# Substitutions in a nanobody against acyl carrier protein

Target, acyl carrier protein: MSTIEERVKKIIVEQLGVKEDEVVNSASFVDDLGADSLDTVELVMALEEEFDTEIPDEEAEKITTVQAAIDYIEAANK

Starting nanobody (VHH): ELQLVESGGGLVQAGGSLTVSCAASGSTSGALLMGWSRQAPGKERELVAEIMKIGIIMYADTVKGRFTISRDNAKNTLYLQMNSLKPEDTAMYYCAAVLNLGGRGKLKEYWGQGTQVTVSG

The predicted pose of the binder on its target:
Amino acid sequence: MSTIEERVKKIIVEQLGVKEDEVVNSASFVDDLGADSLDTVELVMALEEEFDTEIPDEEAEKITTVQAAIDYIEAANK
Amino acid sequence: ELQLVESGGGLVQAGGSLTVSCAASGSTSGALLMGWSRQAPGKERELVAEIMKIGIIMYADTVKGRFTISRDNAKNTLYLQMNSLKPEDTAMYYCAAVLNLGGRGKLKEYWGQGTQVTVSG
């Protein structure tokens, strides 16, 4: 089965319409992957649904990079 | 306890097609991830295909364009349609599901016993 990191990256690829090789762990959604405000909201919603979790707005504001998304989901699924 | 039972394996000629099925003994509506893995003799188990709760599908590079995963939630059944089969697709094919059981905060991974697919020629 794929890891949480692999699943999060696949969601980012599909939601943002970027190439898999662009989704490096340090990449910023806005600055590096070209996301706008709507894209980031939809990305957070996709993560919430896929991993069956809720991400409070305060925490969602901190999820600005690929690594931040992975970290949040890994912590939430412990 | 959820049980997964694969069926539909068999012997098929190279270039042929086969569909394998995975029946679940209970609801999989809460499944976070379902998929197929395979293991050939003397090799490690490898991911073949998986489908996420939100419907995003992932395939191994070696099967892209030839295999199609699908899910029928009303029947609690996962499918793998295999086309253009090659001798290297010969393996035991395993169904798996990951569920969040709630209340415990833990994910639980369920595996079937496997169904053999043998591609000759």
């Amino acid at each position: 089965m794929s890891t949480i990191e692999e699943r999060v990256k696949k969601i980012i690829v599909e939601q943002l319409g970027v190439k898999e090789d662009e989704v490096v762990n340090s990449a910023s959604f806005v600055d590096d992957l070209g996301a706008d405000s709507l894209d980031t909201v939809e990305l957070v919603m996709a993560l919430e649904e896929e991993f069956d979790t809720e991400i409070p707005d305060e925490e969602a504001e901190k999820i600005t990079t690929v690594q931040a998304a992975i970290d949040y989901i890994e912590a939430a699924n412990k | 306890e959820l049980q997964l039972v694969e069926s539909g394996g068999g012997l098929v000629q190279a270039g042929g097609s086969l569909t394998v099925s995975c029946a679940a003994s209970g609801s999989t509506s809460g499944a976070l991830l379902m998929g197929w893995s395979r293991q050939a003799p003397g090799k490690e188990r490898e991911l073949v295909a998986e489908i996420m709760k939100i419907g995003i599908i992932m395939y191994a590079d070696t099967v892209k364009g030839r295999f199609t995963i699908s899910r029928d939630n009303a029947k609690n059944t996962l499918y793998l349609q295999m086309n253009s089969l090659k001798p290297e697709d010969t393996a035991m094919y395993y169904c798996a599901a990951v569920l969040n059981l709630g209340g415990r905060g833990k994910l639980k991974e369920y595996w079937g016993q496997g169904t053999q697919v043998t591609v000759s020629g």

The site comprised the target's N-terminal M1 and S2, helical residues R7, K10, I11, E14, E49 and E50, and loop residue D52. Binder M52, K53, I54 and I56 in CDR2 covered the helical surface, binder E50 hydrogen-bonded to target S2, and binder L33, A96, V98, E109 and W111 surrounded target M1. Numbering is sequential along each chain and follows no antibody scheme.

All structures and binding effects were computed rather than measured, and may be mistaken. Each round modified the incumbent, the best design so far, and was compared with it.

## Round 1: M52S, I57E

M52S with I57E was computed to be unfavorable. Binder M52 had packed against target R7, K10, I11 and E50, while I57 only grazed target K10. Serine would probably fill less of that space, although the variant could not be placed reliably.

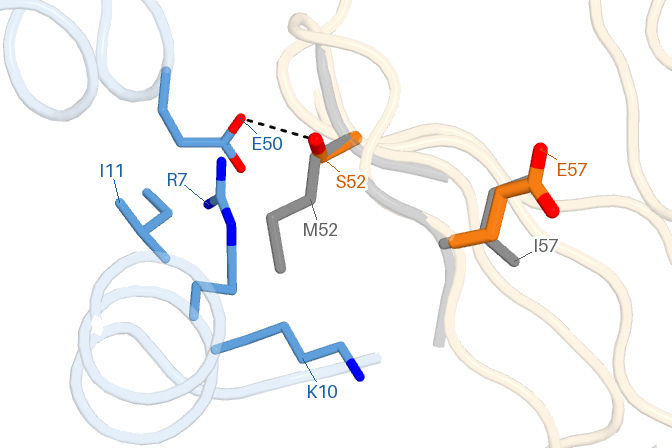
M52S and I57E near target R7, K10, I11 and E50, with old side chains gray, new ones orange and target residues blue. Each close-up shows one of several predicted models, with close polar atoms joined by dashes; a bond that most other predictions lack is treated as absent in the text.

## Round 2: M52E, N100K

M52E with N100K was predicted to be harmful. Glutamate put a charge where methionine had met target I11 and E50, plausibly a poor match for both hydrocarbon and acid. Binder N100 had only skimmed target D52. The new contacts were uncertain.

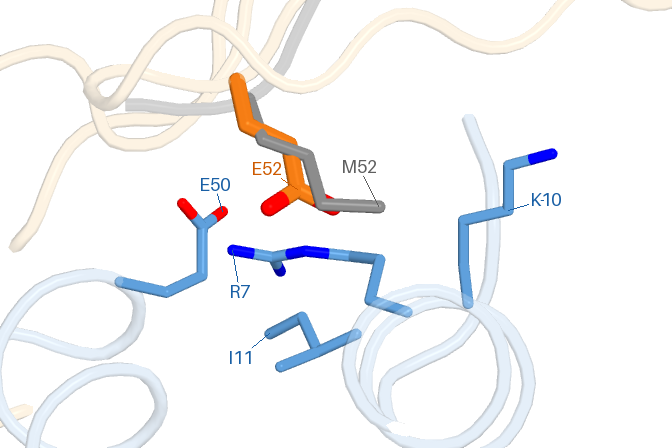
M52E overlaid on the incumbent's pose, with target R7, K10, I11 and E50.

## Round 3: L32W, L33V, E50H, A96V

Together, L32W, L33V, E50H and A96V were computed to be unfavorable. Binder L32 had been peripheral, but L33 and A96 had touched target M1, and binder E50 had hydrogen-bonded to target S2. The hold on the N-terminus may have suffered, though no dependable structure showed this.

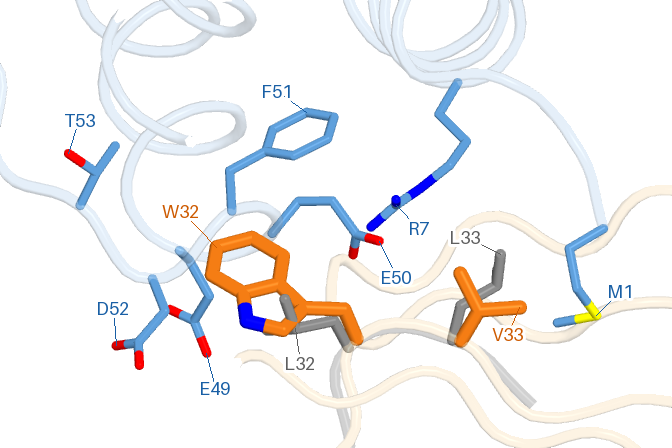
L32W and L33V overlaid on the incumbent's pose, near target M1, R7 and E49 to T53.

## Round 4: I54H, A96M

The pair I54H and A96M was predicted to be harmful. Binder I54 had rested against target I11, E49 and E50, and A96 against target M1. Bulkier side chains may have crowded these spots, but their placement remained unresolved.

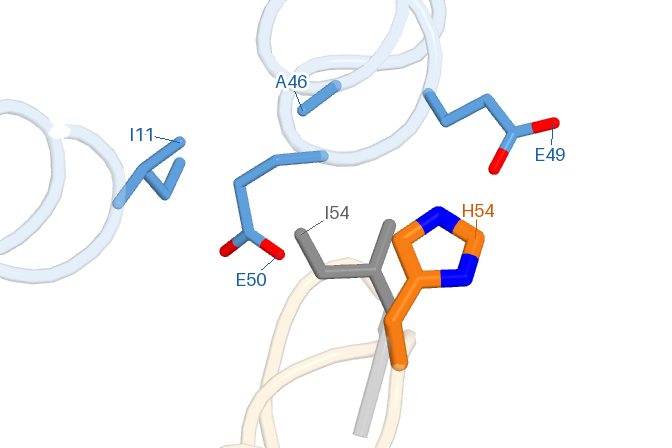
I54H beside target I11, A46, E49 and E50.

## Round 5: I56M, E109F

Combining I56M and E109F was computed to be unfavorable. Binder I56 had lain against target K10, I11 and E14, and E109 against target M1. Both replacements could in principle pack, and without a trustworthy model the contacts offered no explanation.

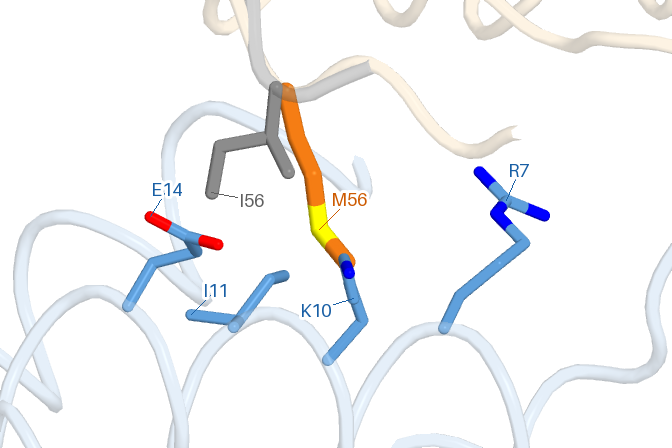
I56M overlaid on the incumbent's pose, with target R7, K10, I11 and E14.

## Round 6: L32R, G35L, I54N, V98Y

L32R, G35L, I54N and V98Y were jointly predicted to be harmful. The binding geometry was uncertain. Asparagine may have weakened binder position 54's packing with target I11, while leucine and tyrosine added bulk near target M1. Arginine replaced a leucine that had made little contact.

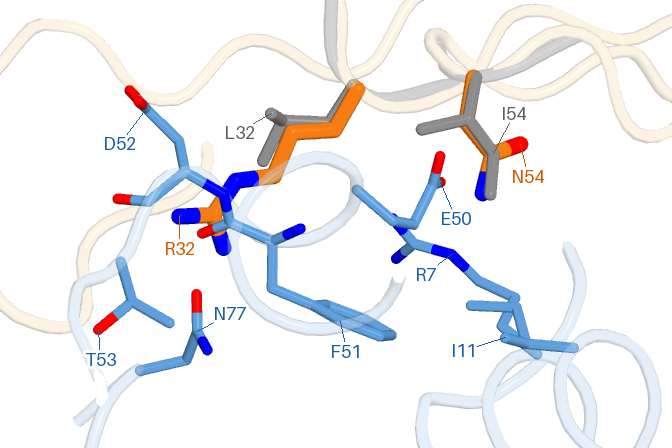
L32R and I54N overlaid on the incumbent's pose, near target R7, I11 and E50 to T53.

## Round 7: E50Y, M52Y

The binder substitutions E50Y and M52Y were computed to be unfavorable. The glutamate had hydrogen-bonded to target S2, and the flexible methionine had fitted among target R7, K10, I11 and E50. Rigid rings may have suited these spaces poorly, but no clear arrangement emerged.

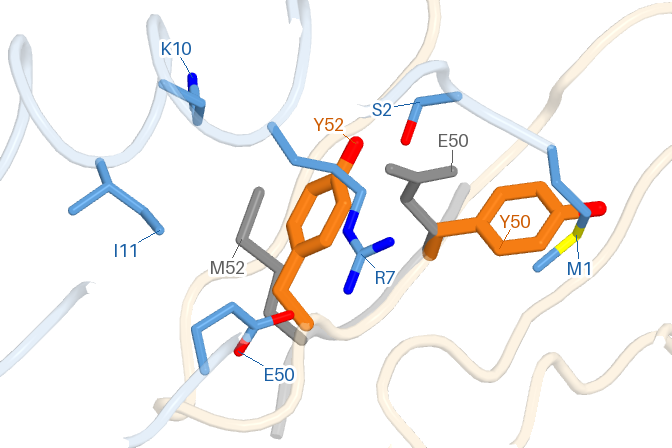
E50Y and M52Y overlaid on the incumbent's pose, with target M1, S2, R7, K10, I11 and E50.

## Round 8: A96L, V98M, N100E, G105Q

The set A96L, V98M, N100E and G105Q was predicted to be harmful. Binder A96 and V98 had flanked target M1, while N100 and G105 had brushed target D52 and N77, respectively. Crowding at M1 or repulsion from D52 was plausible, though the model was inconclusive.

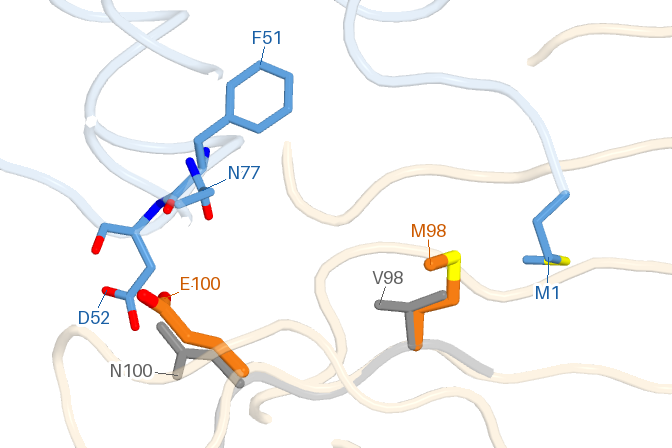
N100E and V98M overlaid on the incumbent's pose, with target M1, F51, D52 and N77.

## Round 9: K53Y, I56G

K53Y with I56G was computed to be unfavorable. Tyrosine could not keep the lysine's salt bridge to target D52, and glycine had no side chain to lay against target K10, I11 and E14. Either loss could have mattered, and the variant's position was poorly defined.

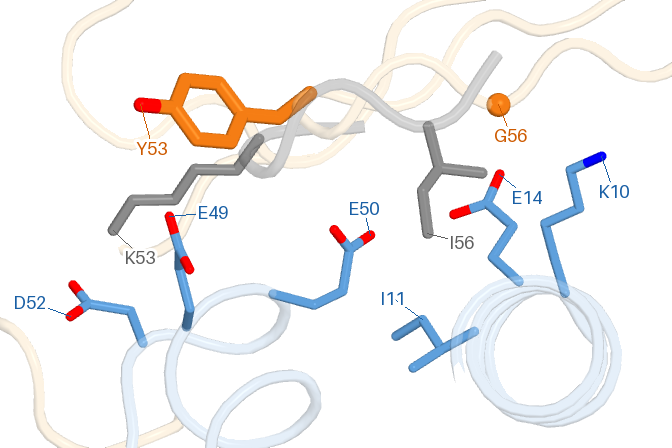
K53Y and I56G with target K10, I11, E14, E49, E50 and D52.

## Round 10: L32N, E50S

Introducing L32N and E50S was predicted to be harmful. Binder L32 had made only glancing contacts, whereas binder E50 had bonded to the backbone and side chain of target S2. Serine was perhaps too short to do likewise, although the new contacts could not be assigned.

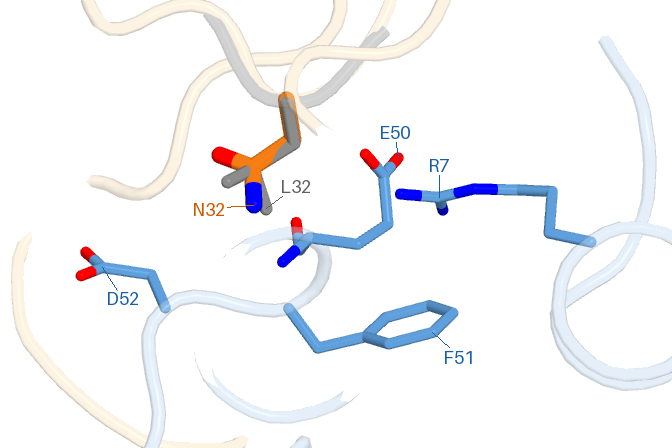
L32N overlaid on the incumbent's pose, with target R7, E50, F51 and D52.

## Round 11: I57Y, E109L

I57Y and E109L together were computed to be unfavorable. Binder I57 had scarcely reached target K10, and E109 had leaned on target M1. As in round 5, position 109 became hydrophobic, but the partner substitution and an unreliable model left the cause open.

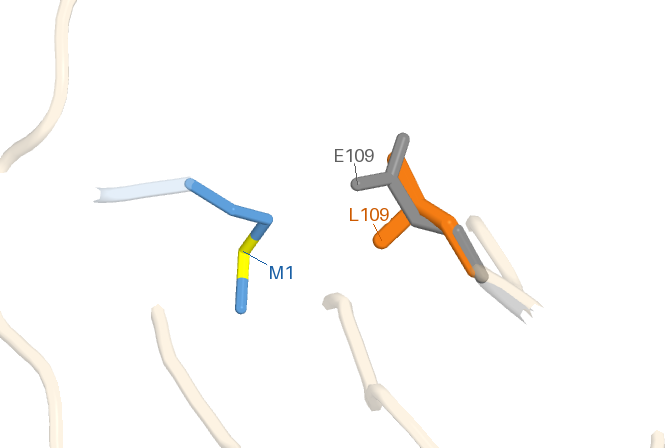
E109L overlaid on the incumbent's pose, beside target M1.

## Round 12: M34F, V98Y

M34F with V98Y was predicted to be harmful, so the starting design remained the incumbent. Binder V98 had packed against target M1, which M34 had only grazed. The rings may have been too large, though their contacts were undetermined.

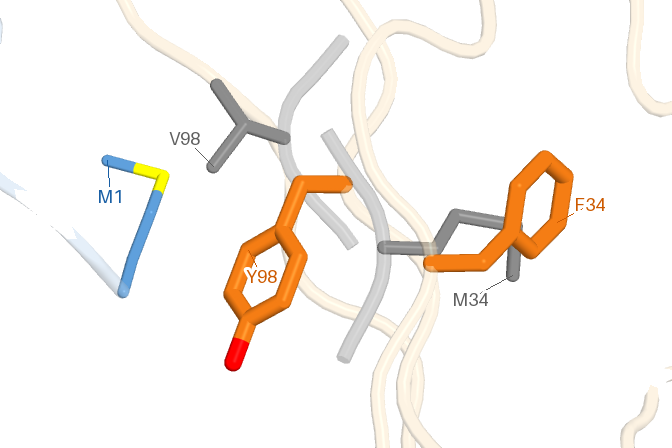
V98Y and M34F beside target M1.

## Round 13: I54T, V98E

I54T with V98E was computed to be strongly favorable, and the variant became the incumbent. Binder E98 kept valine's contact with target M1 and added a salt bridge to target R7. Binder T54 lost target I11 but retained packing against target E49 and E50, adding a hydrogen bond to the latter alongside the existing backbone bond. Pairing the arginine with an opposite charge was a plausible source of the gain, although the substitutions were not separated.

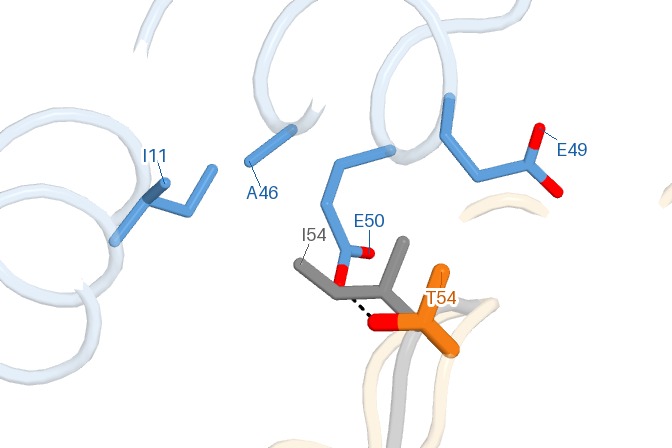
I54T beside target I11, A46, E49 and E50.

## Round 14: T54I, R104N

T54I with R104N was predicted to be harmless but no improvement, and was not kept. Binder I54 traded threonine's hydrogen bond to target E50 for renewed packing against target I11. Binder R104 had skirted target A76 and K78, whereas N104 made no lasting contact. The result suggested that either residue suited position 54, and that the preceding gain owed more to V98E.

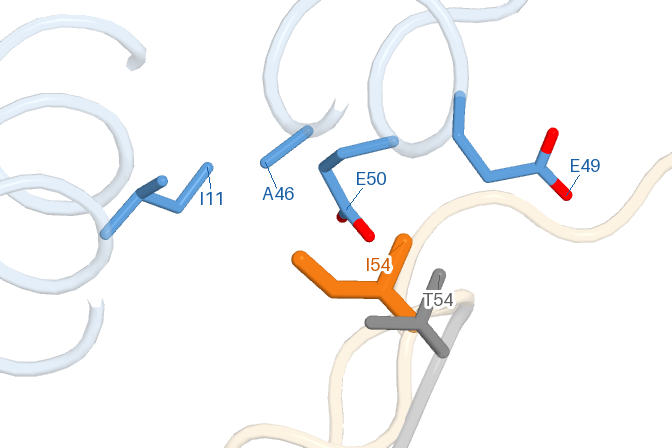
T54I beside target I11, A46, E49 and E50.

## Round 15: T54I, N100S, R104N, L107F

The combination of T54I, N100S, R104N and L107F was predicted to be helpful, and all were carried forward. Binder S100 packed against and hydrogen-bonded to target D52, which asparagine had only brushed. Binder F107 kept leucine's contact with target N77 and also reached the aromatic target F51. Binder I54 regained target I11, while N104 stayed marginal.

Target D52 also gained a backbone-to-backbone hydrogen bond with binder G105 and lost its salt bridge to binder K53. Comparison with round 14 pointed to N100S, L107F or both, perhaps through a closer fit of CDR3.

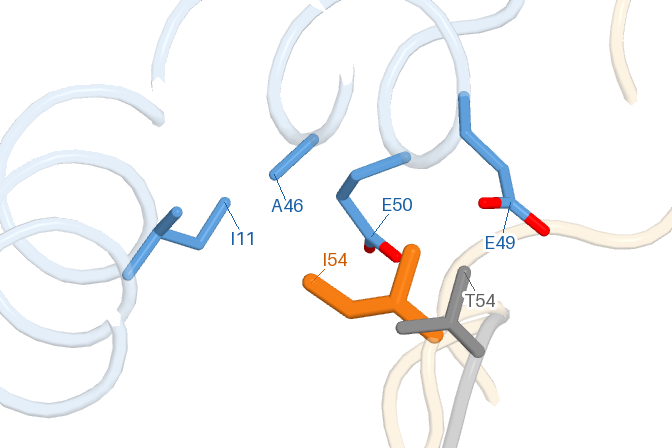
T54I with target I11, A46, E49 and E50.

## Round 16: K53H, E98Q

K53H with E98Q was computed to be favorable, giving a new incumbent. Like lysine, binder H53 lay against target E49 and bonded through its backbone to target E50. Binder Q98 replaced the salt bridge to target R7 with a hydrogen bond and restored packing against target M1. A neutral polar partner thus appeared sufficient for R7, though neither substitution could be credited alone. The gain came despite lost packing between binder L32 and target F51, and between binder F107 and target N77.

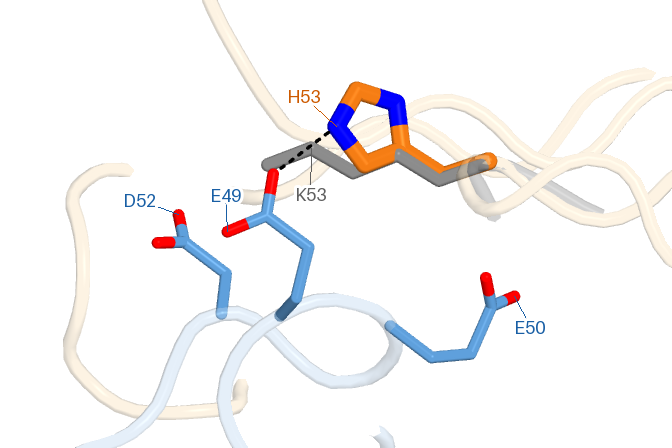
K53H beside target E49, E50 and D52.

## Round 17: S100Q, G105E

S100Q with G105E was predicted to be harmful and was discarded. Binder Q100 packed against target F51 and D52 and hydrogen-bonded to target N77, which binder F107 touched again. However, target D52 lost its hydrogen bonds to binder positions 100, 103 and 105, and E105 only grazed target N77. Small residues probably let the loop wrap around D52, and the added acid may also have been repelled.

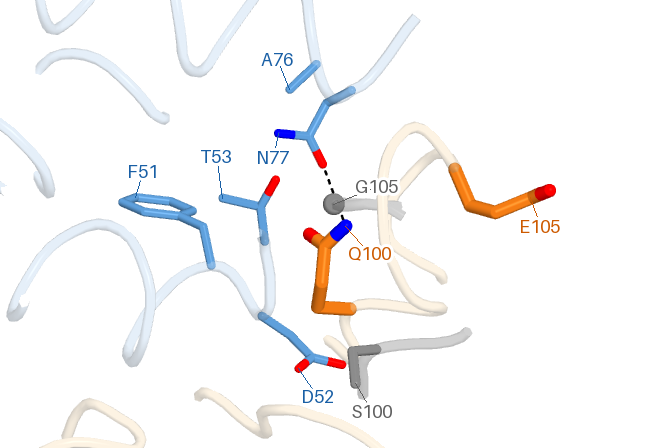
S100Q and G105E with target F51, D52, T53, A76 and N77.

## Final design: K53H, V98Q, N100S, R104N, L107F

The round 16 variant was the best overall, computed to be far more favorable than the start, with a confidently modelled interface.

Final sequence: ELQLVESGGGLVQAGGSLTVSCAASGSTSGALLMGWSRQAPGKERELVAEIMHIGIIMYADTVKGRFTISRDNAKNTLYLQMNSLKPEDTAMYYCAAQLSLGGNGKFKEYWGQGTQVTVSG

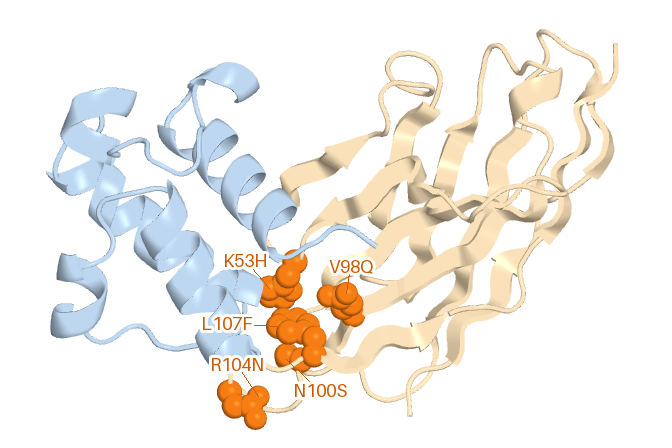
The final complex, with the target pale blue, the binder pale orange and side chains that differ from the start as orange spheres.

## What the target wants from a binder

The predictions favored hydrophobic binder M52 and I56 against the target helix bearing K10 and I11, with isoleucine or threonine at binder position 54. Binder positions 53 and 54 held target E50 through their backbones. At the target's N-terminus, the preferred designs kept binder E50 bonded to S2 and binder L33, A96, E109 and W111 around M1.

In CDR3, they favored glutamine or glutamate at 98 to engage target R7, small S100, G103 and G105 to hydrogen-bond with target D52, and aromatic F107 against target F51.

They disfavored extra bulk around target M1, replacement of binder E50, M52 or I56, and long side chains at binder positions 100 and 105. Because substitutions always came in groups, each of these single-position preferences remains an inference.